# Mutating a minibinder against a Roadblock/LAMTOR2 domain protein

The target is a Roadblock/LAMTOR2 domain-containing protein from Nitrososphaerota.

Target sequence: MSSDEITKFEQSCQKILELPKIRFVGVINNMGSKIAGNFKEGVTSFLPDKENRRMYVQLMLEYMMRKDFDEKLGSIDYIVSRRTNVTMISIPTKEYLVLISAERDANAQDIVREVNSAFTSLPDVKP

Starting binder sequence: NRLLELMLRFIRNAPTAADAQEYLELSDDILRYGGYGYTEAEIQEMLAPLRAMAARRKREEAAQ

Modelled complex:
Amino acid sequence: MSSDEITKFEQSCQKILELPKIRFVGVINNMGSKIAGNFKEGVTSFLPDKENRRMYVQLMLEYMMRKDFDEKLGSIDYIVSRRTNVTMISIPTKEYLVLISAERDANAQDIVREVNSAFTSLPDVKP
Amino acid sequence: NRLLELMLRFIRNAPTAADAQEYLELSDDILRYGGYGYTEAEIQEMLAPLRAMAARRKREEAAQ
């Protein structure tokens, strides 16, 4: 991936971090690695770094397994996990997964609309 | 088993042998503690091909 492409991902992540109630945004590649994004300034992660990295891999694996039903059910628009302390959102974009961590009471559909807007201008990643 | 196929793919395509080893360790943890209820014998059977791939990655990297 070129440095220009990484810069564009980071710019989109910065736009998302400006939204209310956002804690974290990350762009996750098809091997479960975060290639862009971070926590909002002043936000403390609930998990140590190693546990976050394991979670990214698990979320990507989960997404890939759920795609098995795409032929009959259609493509996944997004996945939401509402937890006691946090709302987590996974949004597929091309071969990436955009992960959002937000305050528990955040409106997931509003966030998804903003994320889709922020990432529609990005070019496809070429082989 | 779809989960095992994905785990194998992650190990096969890891950027380095060290990353492949980390994926193997995560896979082991998921199979043991992921709530699936596999017996130890089942876990070892599922891990065998994953371990073989991680070992292959380690050999290939050492030969460079």

All structures here are models, and the effects on binding are computed estimates that no experiment has tested.

## Helix 1 leucines and helix 2 side chains

Step 1 makes L6I in the starting design, the first parent. Binder L6, on helix 1, lies against target L61, M64 and M65. The mutation is predicted to be deleterious. The binder can no longer be placed reliably on the target, so there are no new contacts to read. Since isoleucine is similarly hydrophobic, its branching near the backbone may be the problem.

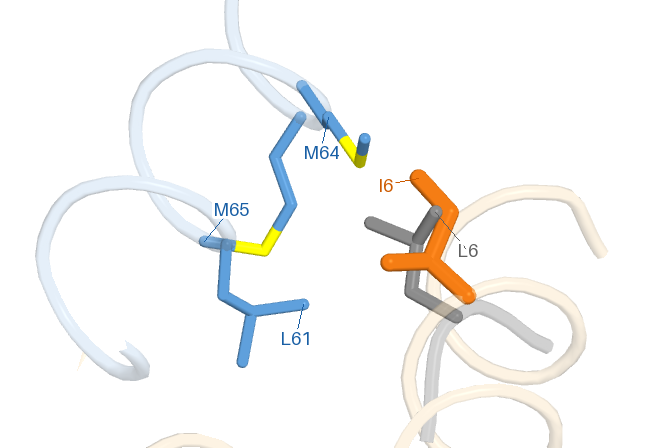
Binder L6I beside target L61, M64 and M65, with the old side chain in gray, the new one in orange and target residues in blue. Throughout, dashed lines are the polar contacts of just the one model drawn; the discussion ignores those that don't recur across predictions.

Step 2 tries D29H on helix 2, where binder D29 forms a salt bridge with target R54. The calculation disfavors it and finds no dependable binding mode. A mostly neutral histidine probably cannot replace the attraction between carboxylate and arginine.

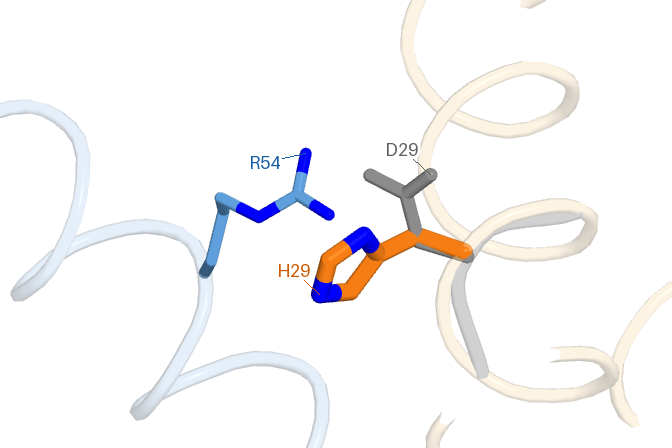
Binder D29H, overlaid on the parent's pose, with target R54.

Step 3 introduces L3V at a helix 1 leucine that rests on target M65. The variant underperforms in silico, and its placement is uncertain. Valine may be too short to reach the methionine.

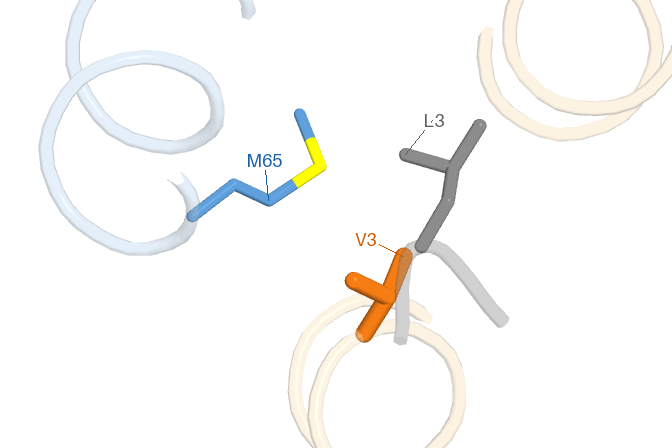
Binder L3V with target M65.

Step 4 reverses a charge on helix 2 with E25R. Binder E25 has no consistent contact with the target. The mutation is predicted to be harmful, leaving the complex poorly defined. No lost E25 contact explains this, though repulsion from nearby target R54 is plausible.

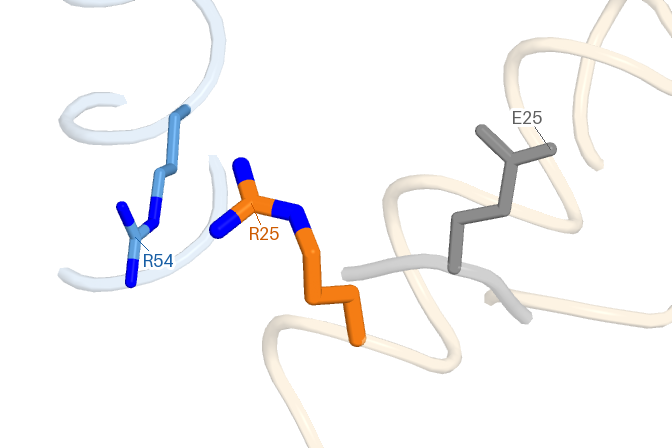
Binder E25R with target R54.

Step 5, D29Y, puts an aromatic ring in place of the aspartate paired with target R54. It is disfavored by the calculation, and no reliable pose emerges. As with histidine, the likely cost is trading a negative charge for bulk.

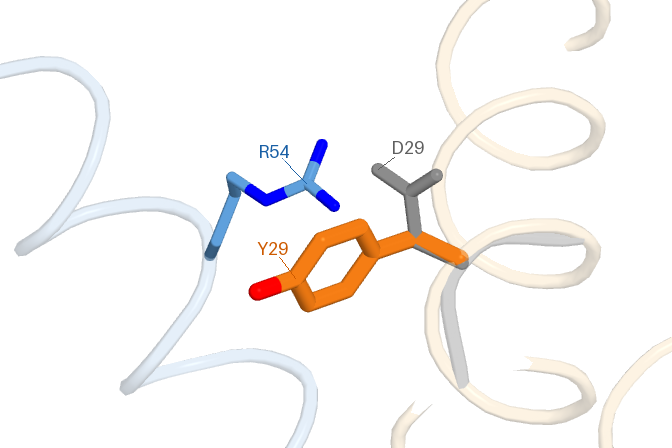
Binder D29Y, overlaid on the parent's pose, with target R54.

Step 6 combines L6F and D29H, changing the leucine against target L61, M64 and M65 and the aspartate facing target R54. The pair is predicted to be deleterious, with no settled docking arrangement. D29H already has this effect alone, so the role of the phenylalanine is unknown.

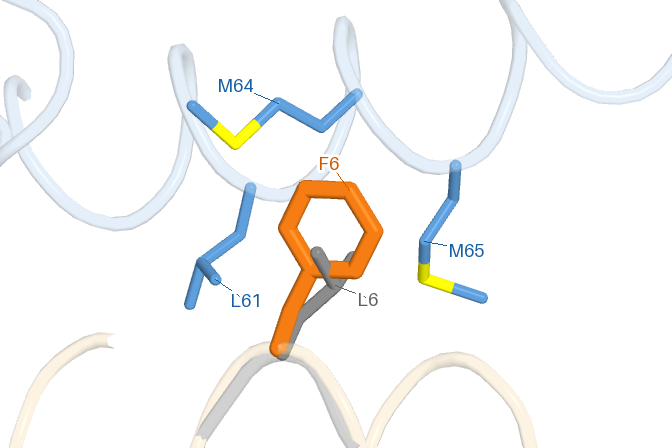
Binder L6F, overlaid on the parent's pose, with target L61, M64 and M65.

Step 7 makes I30L on helix 2, where the isoleucine only grazes target Q58 and L61. The change is predicted to be neutral and is not kept. Binder L30 sits more fully against target Q58, apparently too small a gain to matter.

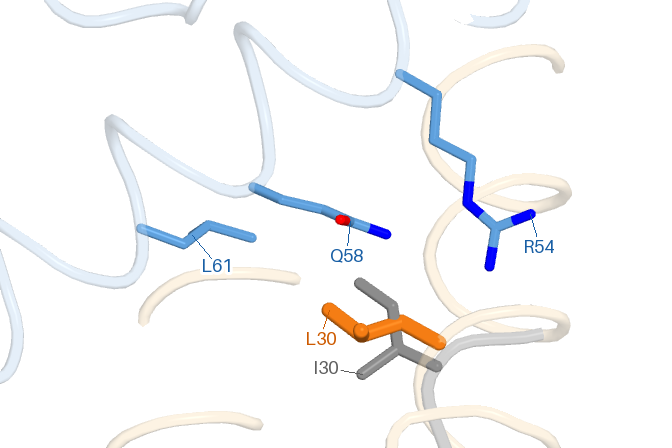
Binder I30L with target R54, Q58 and L61.

In step 8, L3K gives a positive charge to the position that touches target M65. This variant underperforms in silico and cannot be positioned with confidence. A charged amine is probably a poor partner for this nonpolar patch.

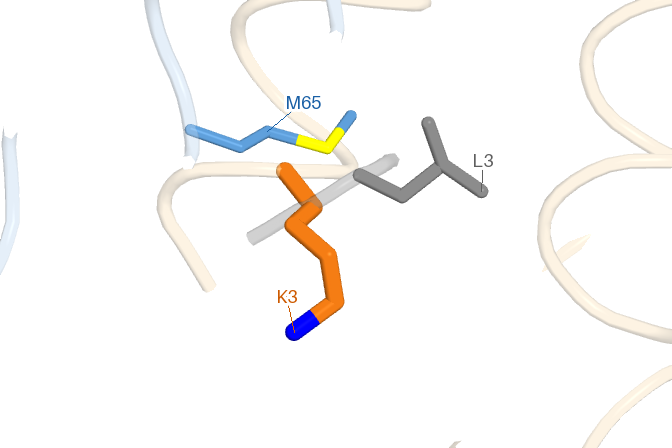
Binder L3K with target M65.

## Around target M31 and V57

Step 9 places A14W in the loop after helix 1, where the alanine just brushes target M31. The mutation is predicted to be harmless but no improvement, so the starting design remains the parent. Binder W14 lies against target M31, binder L3 and M7 reach target L61, and binder F10 meets target N30. The model does not show why these added contacts bring no benefit.

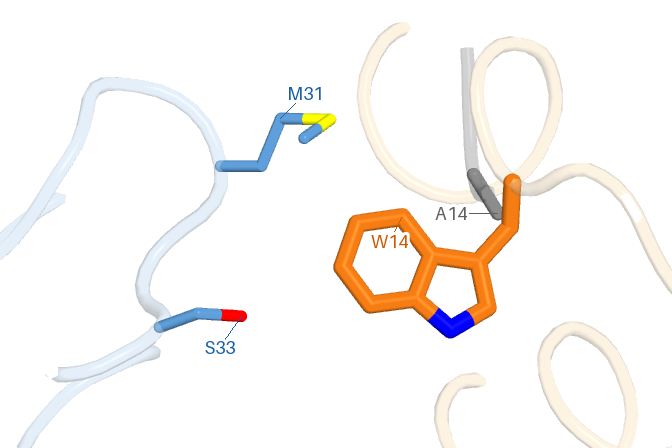
Binder A14W with target M31 and S33.

Step 10 makes L26I on helix 2, where the leucine contacts target R54 and V57. The variant outperforms the parent in silico by a wide margin and takes its place. Binder I26 keeps those contacts and adds target R53. Elsewhere, binder L3 and M7 settle against target L61 and binder Y36 hydrogen-bonds to target E62, while binder R9 leaves target M64. Isoleucine's shape may fit better against the valine and the aliphatic stems of the arginines, adjusting how the whole binder sits.

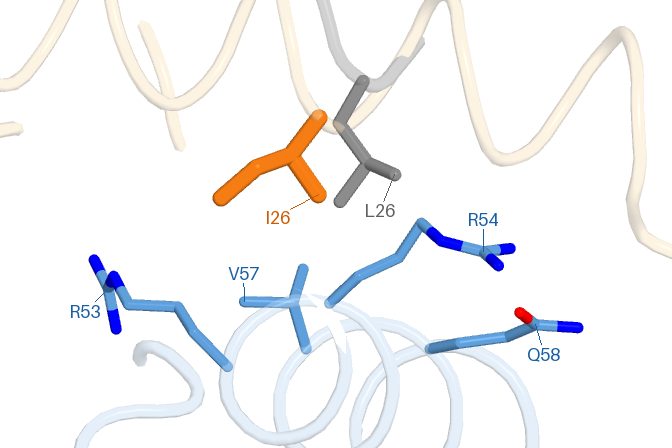
Binder L26I with target R53, R54, V57 and Q58.

Step 11 pairs L3M with Y23F. Binder L3 now touches target L61 and M65, while Y23, on helix 2, leans on target M31 and hydrogen-bonds to its backbone. The calculation strongly disfavors the pair and yields no trustworthy pose. Phenylalanine lacks the hydroxyl for that hydrogen bond, a plausible cause, but its effect cannot be separated from that of L3M.

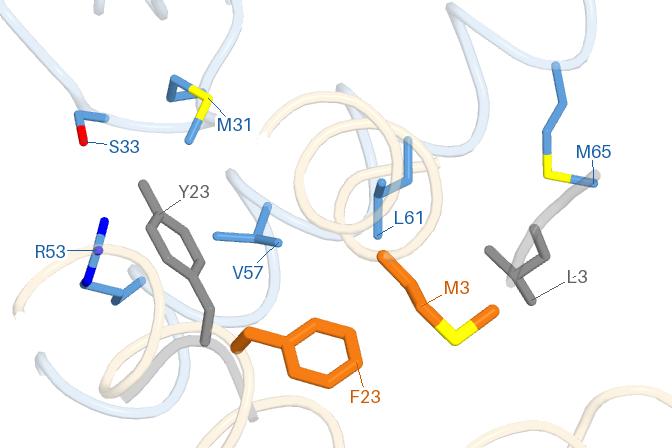
Binder Y23F and L3M, overlaid on the parent's pose, with target residues including M31, V57, L61 and M65.

Step 12 introduces P15K in the loop after helix 1, at a residue with no regular target contact. It is predicted to be beneficial, and the parent now carries L26I and P15K. Binder K15 makes no lasting contact either, so direct interactions do not explain the gain. Removing the rigid proline may let the loop position the helices more comfortably.

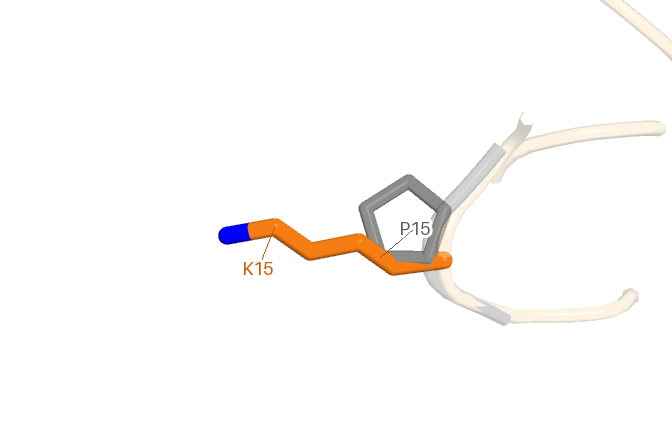
Binder P15K, with no target residue close enough to draw.

## The hydrophobic center and the Y36 loop

Step 13 changes helix 2 with D29E and I30W. In this parent, binder D29 rests against target R54, and I30 against target R54, V57 and Q58. The combination is predicted to be highly deleterious. Binder E29 forms a salt bridge with target R54, W30 contacts target Q58 and L61, and Y23 reaches target V57. However, binder M7 leaves target L61, and the loop after helix 2 loses its hydrogen bonds, from the G34 backbone to target Q58 and from Y36 to target E62. The bulky tryptophan may push this loop away, though neither mutation is tested alone.

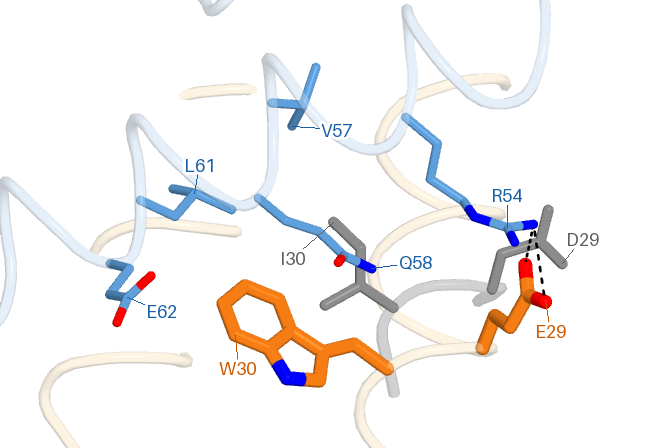
Binder I30W and D29E with target R54, V57, Q58, L61 and E62.

Step 14, L3W, enlarges the side chain lying on target L61 and M65. It underperforms badly in silico. Binder W3 keeps the same partners, while L6 gains target L61 and F10 gains target N30, but binder G34 and Y36 again lose their hydrogen bonds. Accommodating the large ring probably shifts the binder at the expense of these polar contacts.

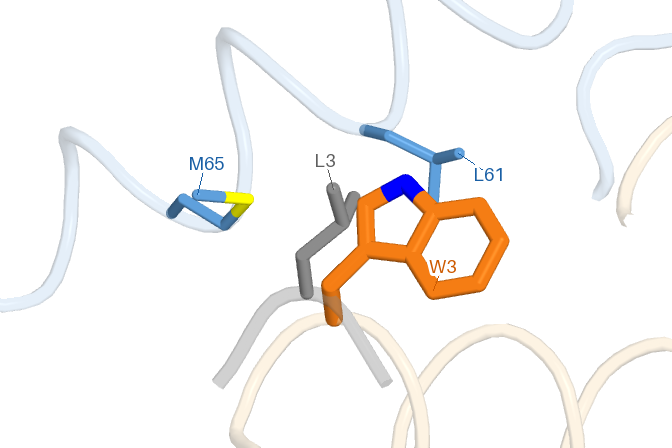
Binder L3W with target L61 and M65.

Step 15 joins F10M to the reversion I26L. Binder F10, on helix 1, nestles among target M31, V57, L61 and M64, and I26 meets target R53, R54 and V57. Together the mutations are predicted to be harmful. Binder M10 no longer reaches target M64, and L26 loses target V57, with their other contacts retained. Thinner packing is a likely reason, but the reversion undoes an earlier gain and could account for the result by itself.

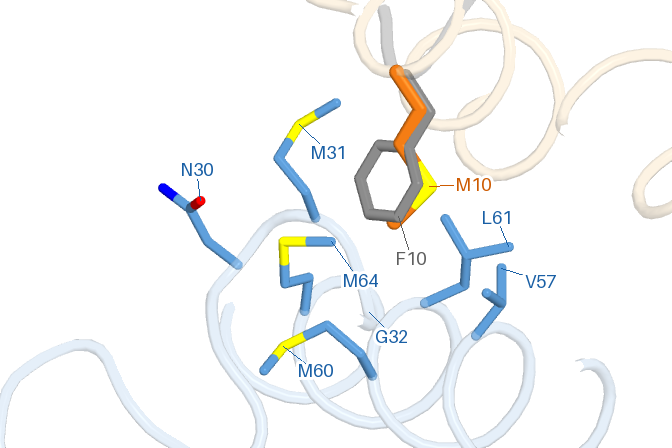
Binder F10M with target residues including M31, V57, L61 and M64.

Step 16 applies F10A and Y36L, replacing the ring held among target M31, V57, L61 and M64 and the loop tyrosine bonded to target E62. This variant is strongly disfavored by the calculation. Binder A10 scarcely reaches target M31, and L36 has no stable partner. Binder N13 loses its contact with target M31, and Y23 and G34 lose their hydrogen bonds, although Y23 gains target V57. An emptied hydrophobic site and a released loop may both contribute.

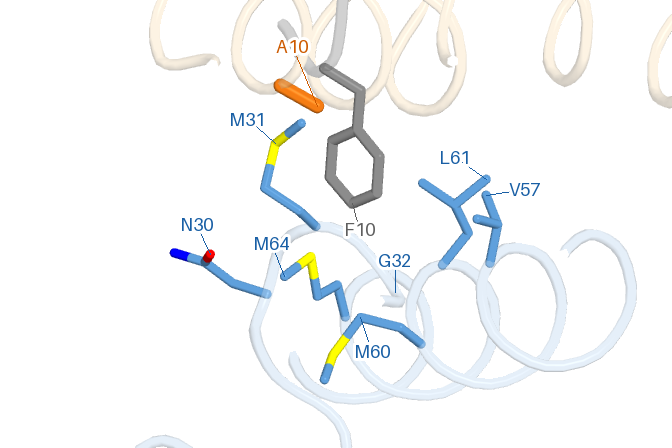
Binder F10A with target residues including M31, V57, L61 and M64.

Step 17 makes Y36T alone, at the tyrosine that hydrogen-bonds to target E62. The mutation is predicted to be very harmful. Binder T36 has no persistent target contact, and the bond from the G34 backbone to target Q58 also disappears. Threonine has a hydroxyl too, so the tyrosine's reach and ring are probably what hold the loop against the target.

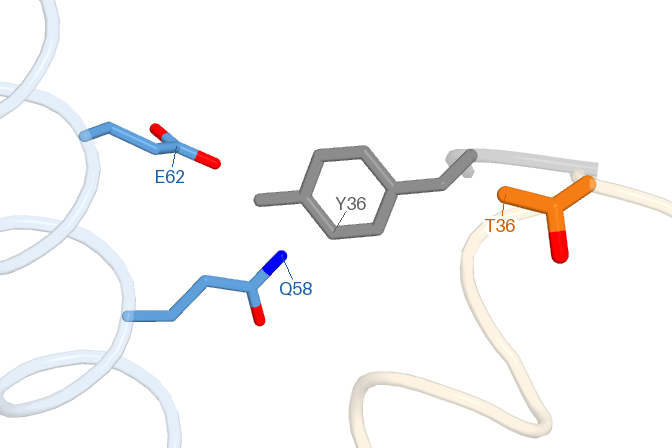
Binder Y36T with target Q58 and E62.

Step 18 combines L3P, at the leucine on target L61 and M65, with I26Q, at the isoleucine on target R53, R54 and V57. The pair greatly underperforms in silico. Binder P3 retains only target M65, and Q26 only target R54. Binder R2, L6 and M7 pick up target M65, L61 and V57, respectively, but G34 loses its hydrogen bond. Proline may disturb the start of helix 1, and polar glutamine may suit target V57 poorly; their shares cannot be told apart.

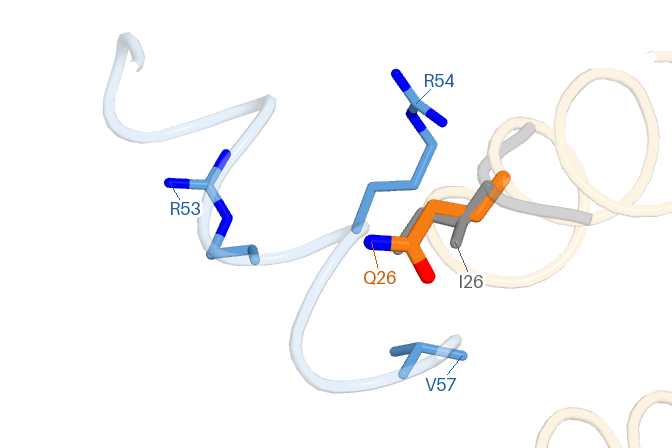
Binder I26Q with target R53, R54 and V57.

## Outside the contact surface

Step 19 makes D28E on helix 2 and A48P on helix 3, neither of which has a sustained target contact. The calculation favors the pair, and both are kept. Binder E28 and P48 also stay off the target, so their contacts offer no explanation. Glutamate generally suits a helix better than aspartate, and proline may reshape helix 3, but neither can be credited individually.

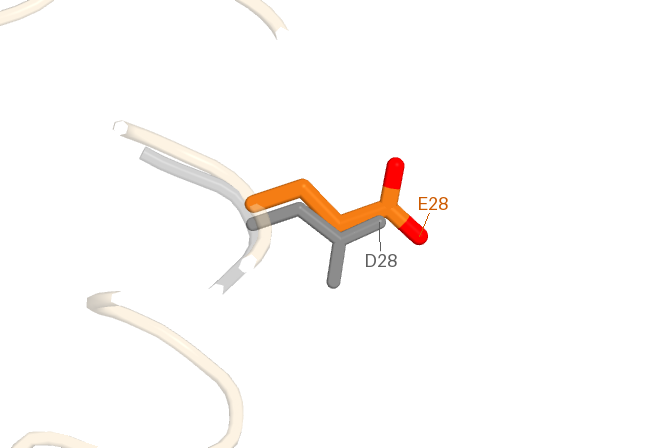
Binder D28E, with no target residue close enough to draw.

## The whole interface

The best design overall carries P15K, L26I, D28E and A48P. It far outperforms the starting design in silico, and its interface is modeled with confidence.

Final binder sequence: NRLLELMLRFIRNAKTAADAQEYLEISEDILRYGGYGYTEAEIQEMLPPLRAMAARRKREEAAQ

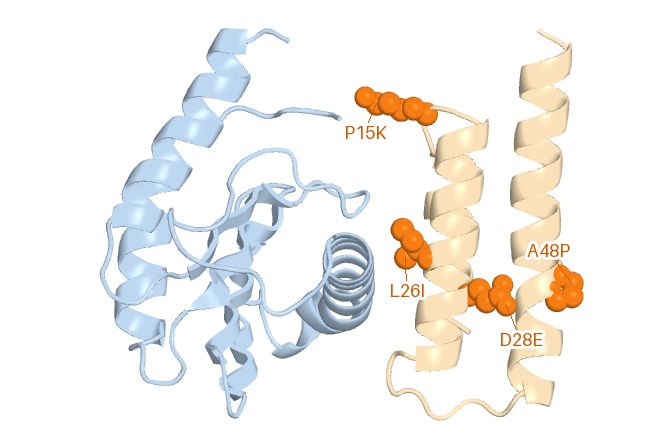
The final complex, with the target in pale blue, the binder in pale orange and side chains that differ from the start as orange spheres.

The predictions favor a binder that covers target M31, V57, L61, M64 and M65 with closely fitting nonpolar side chains. On helix 1, that means leucines at positions 3 and 6, supported by M7 and the ring of F10, although F10 is only ever mutated alongside another residue. On helix 2, isoleucine at position 26, against target R53, R54 and V57, gives the clearest gain. Position 30 accepts isoleucine or leucine, at least in the starting design.

Polar contacts border this patch in the final model. Binder Y36 hydrogen-bonds to target Q58 and E62, the G34 backbone to target Q58, and Y23 to the backbone of target M31. Of these, tyrosine at position 36 has the most direct support. Binder R2 forms a salt bridge with target D68, and binder E22 with target R53, though neither is probed by mutation. The starting design also prefers its acidic residues at positions 25 and 29, near target R54, even though neither is a steady contact in the final model.

The calculations argue against a shorter, charged or much bulkier residue at binder position 3, isoleucine at position 6, added positive charge near target R54, and extra packing that costs the G34 and Y36 hydrogen bonds. They favor fit over sheer contact area, and leave room for gains at positions that do not touch the target.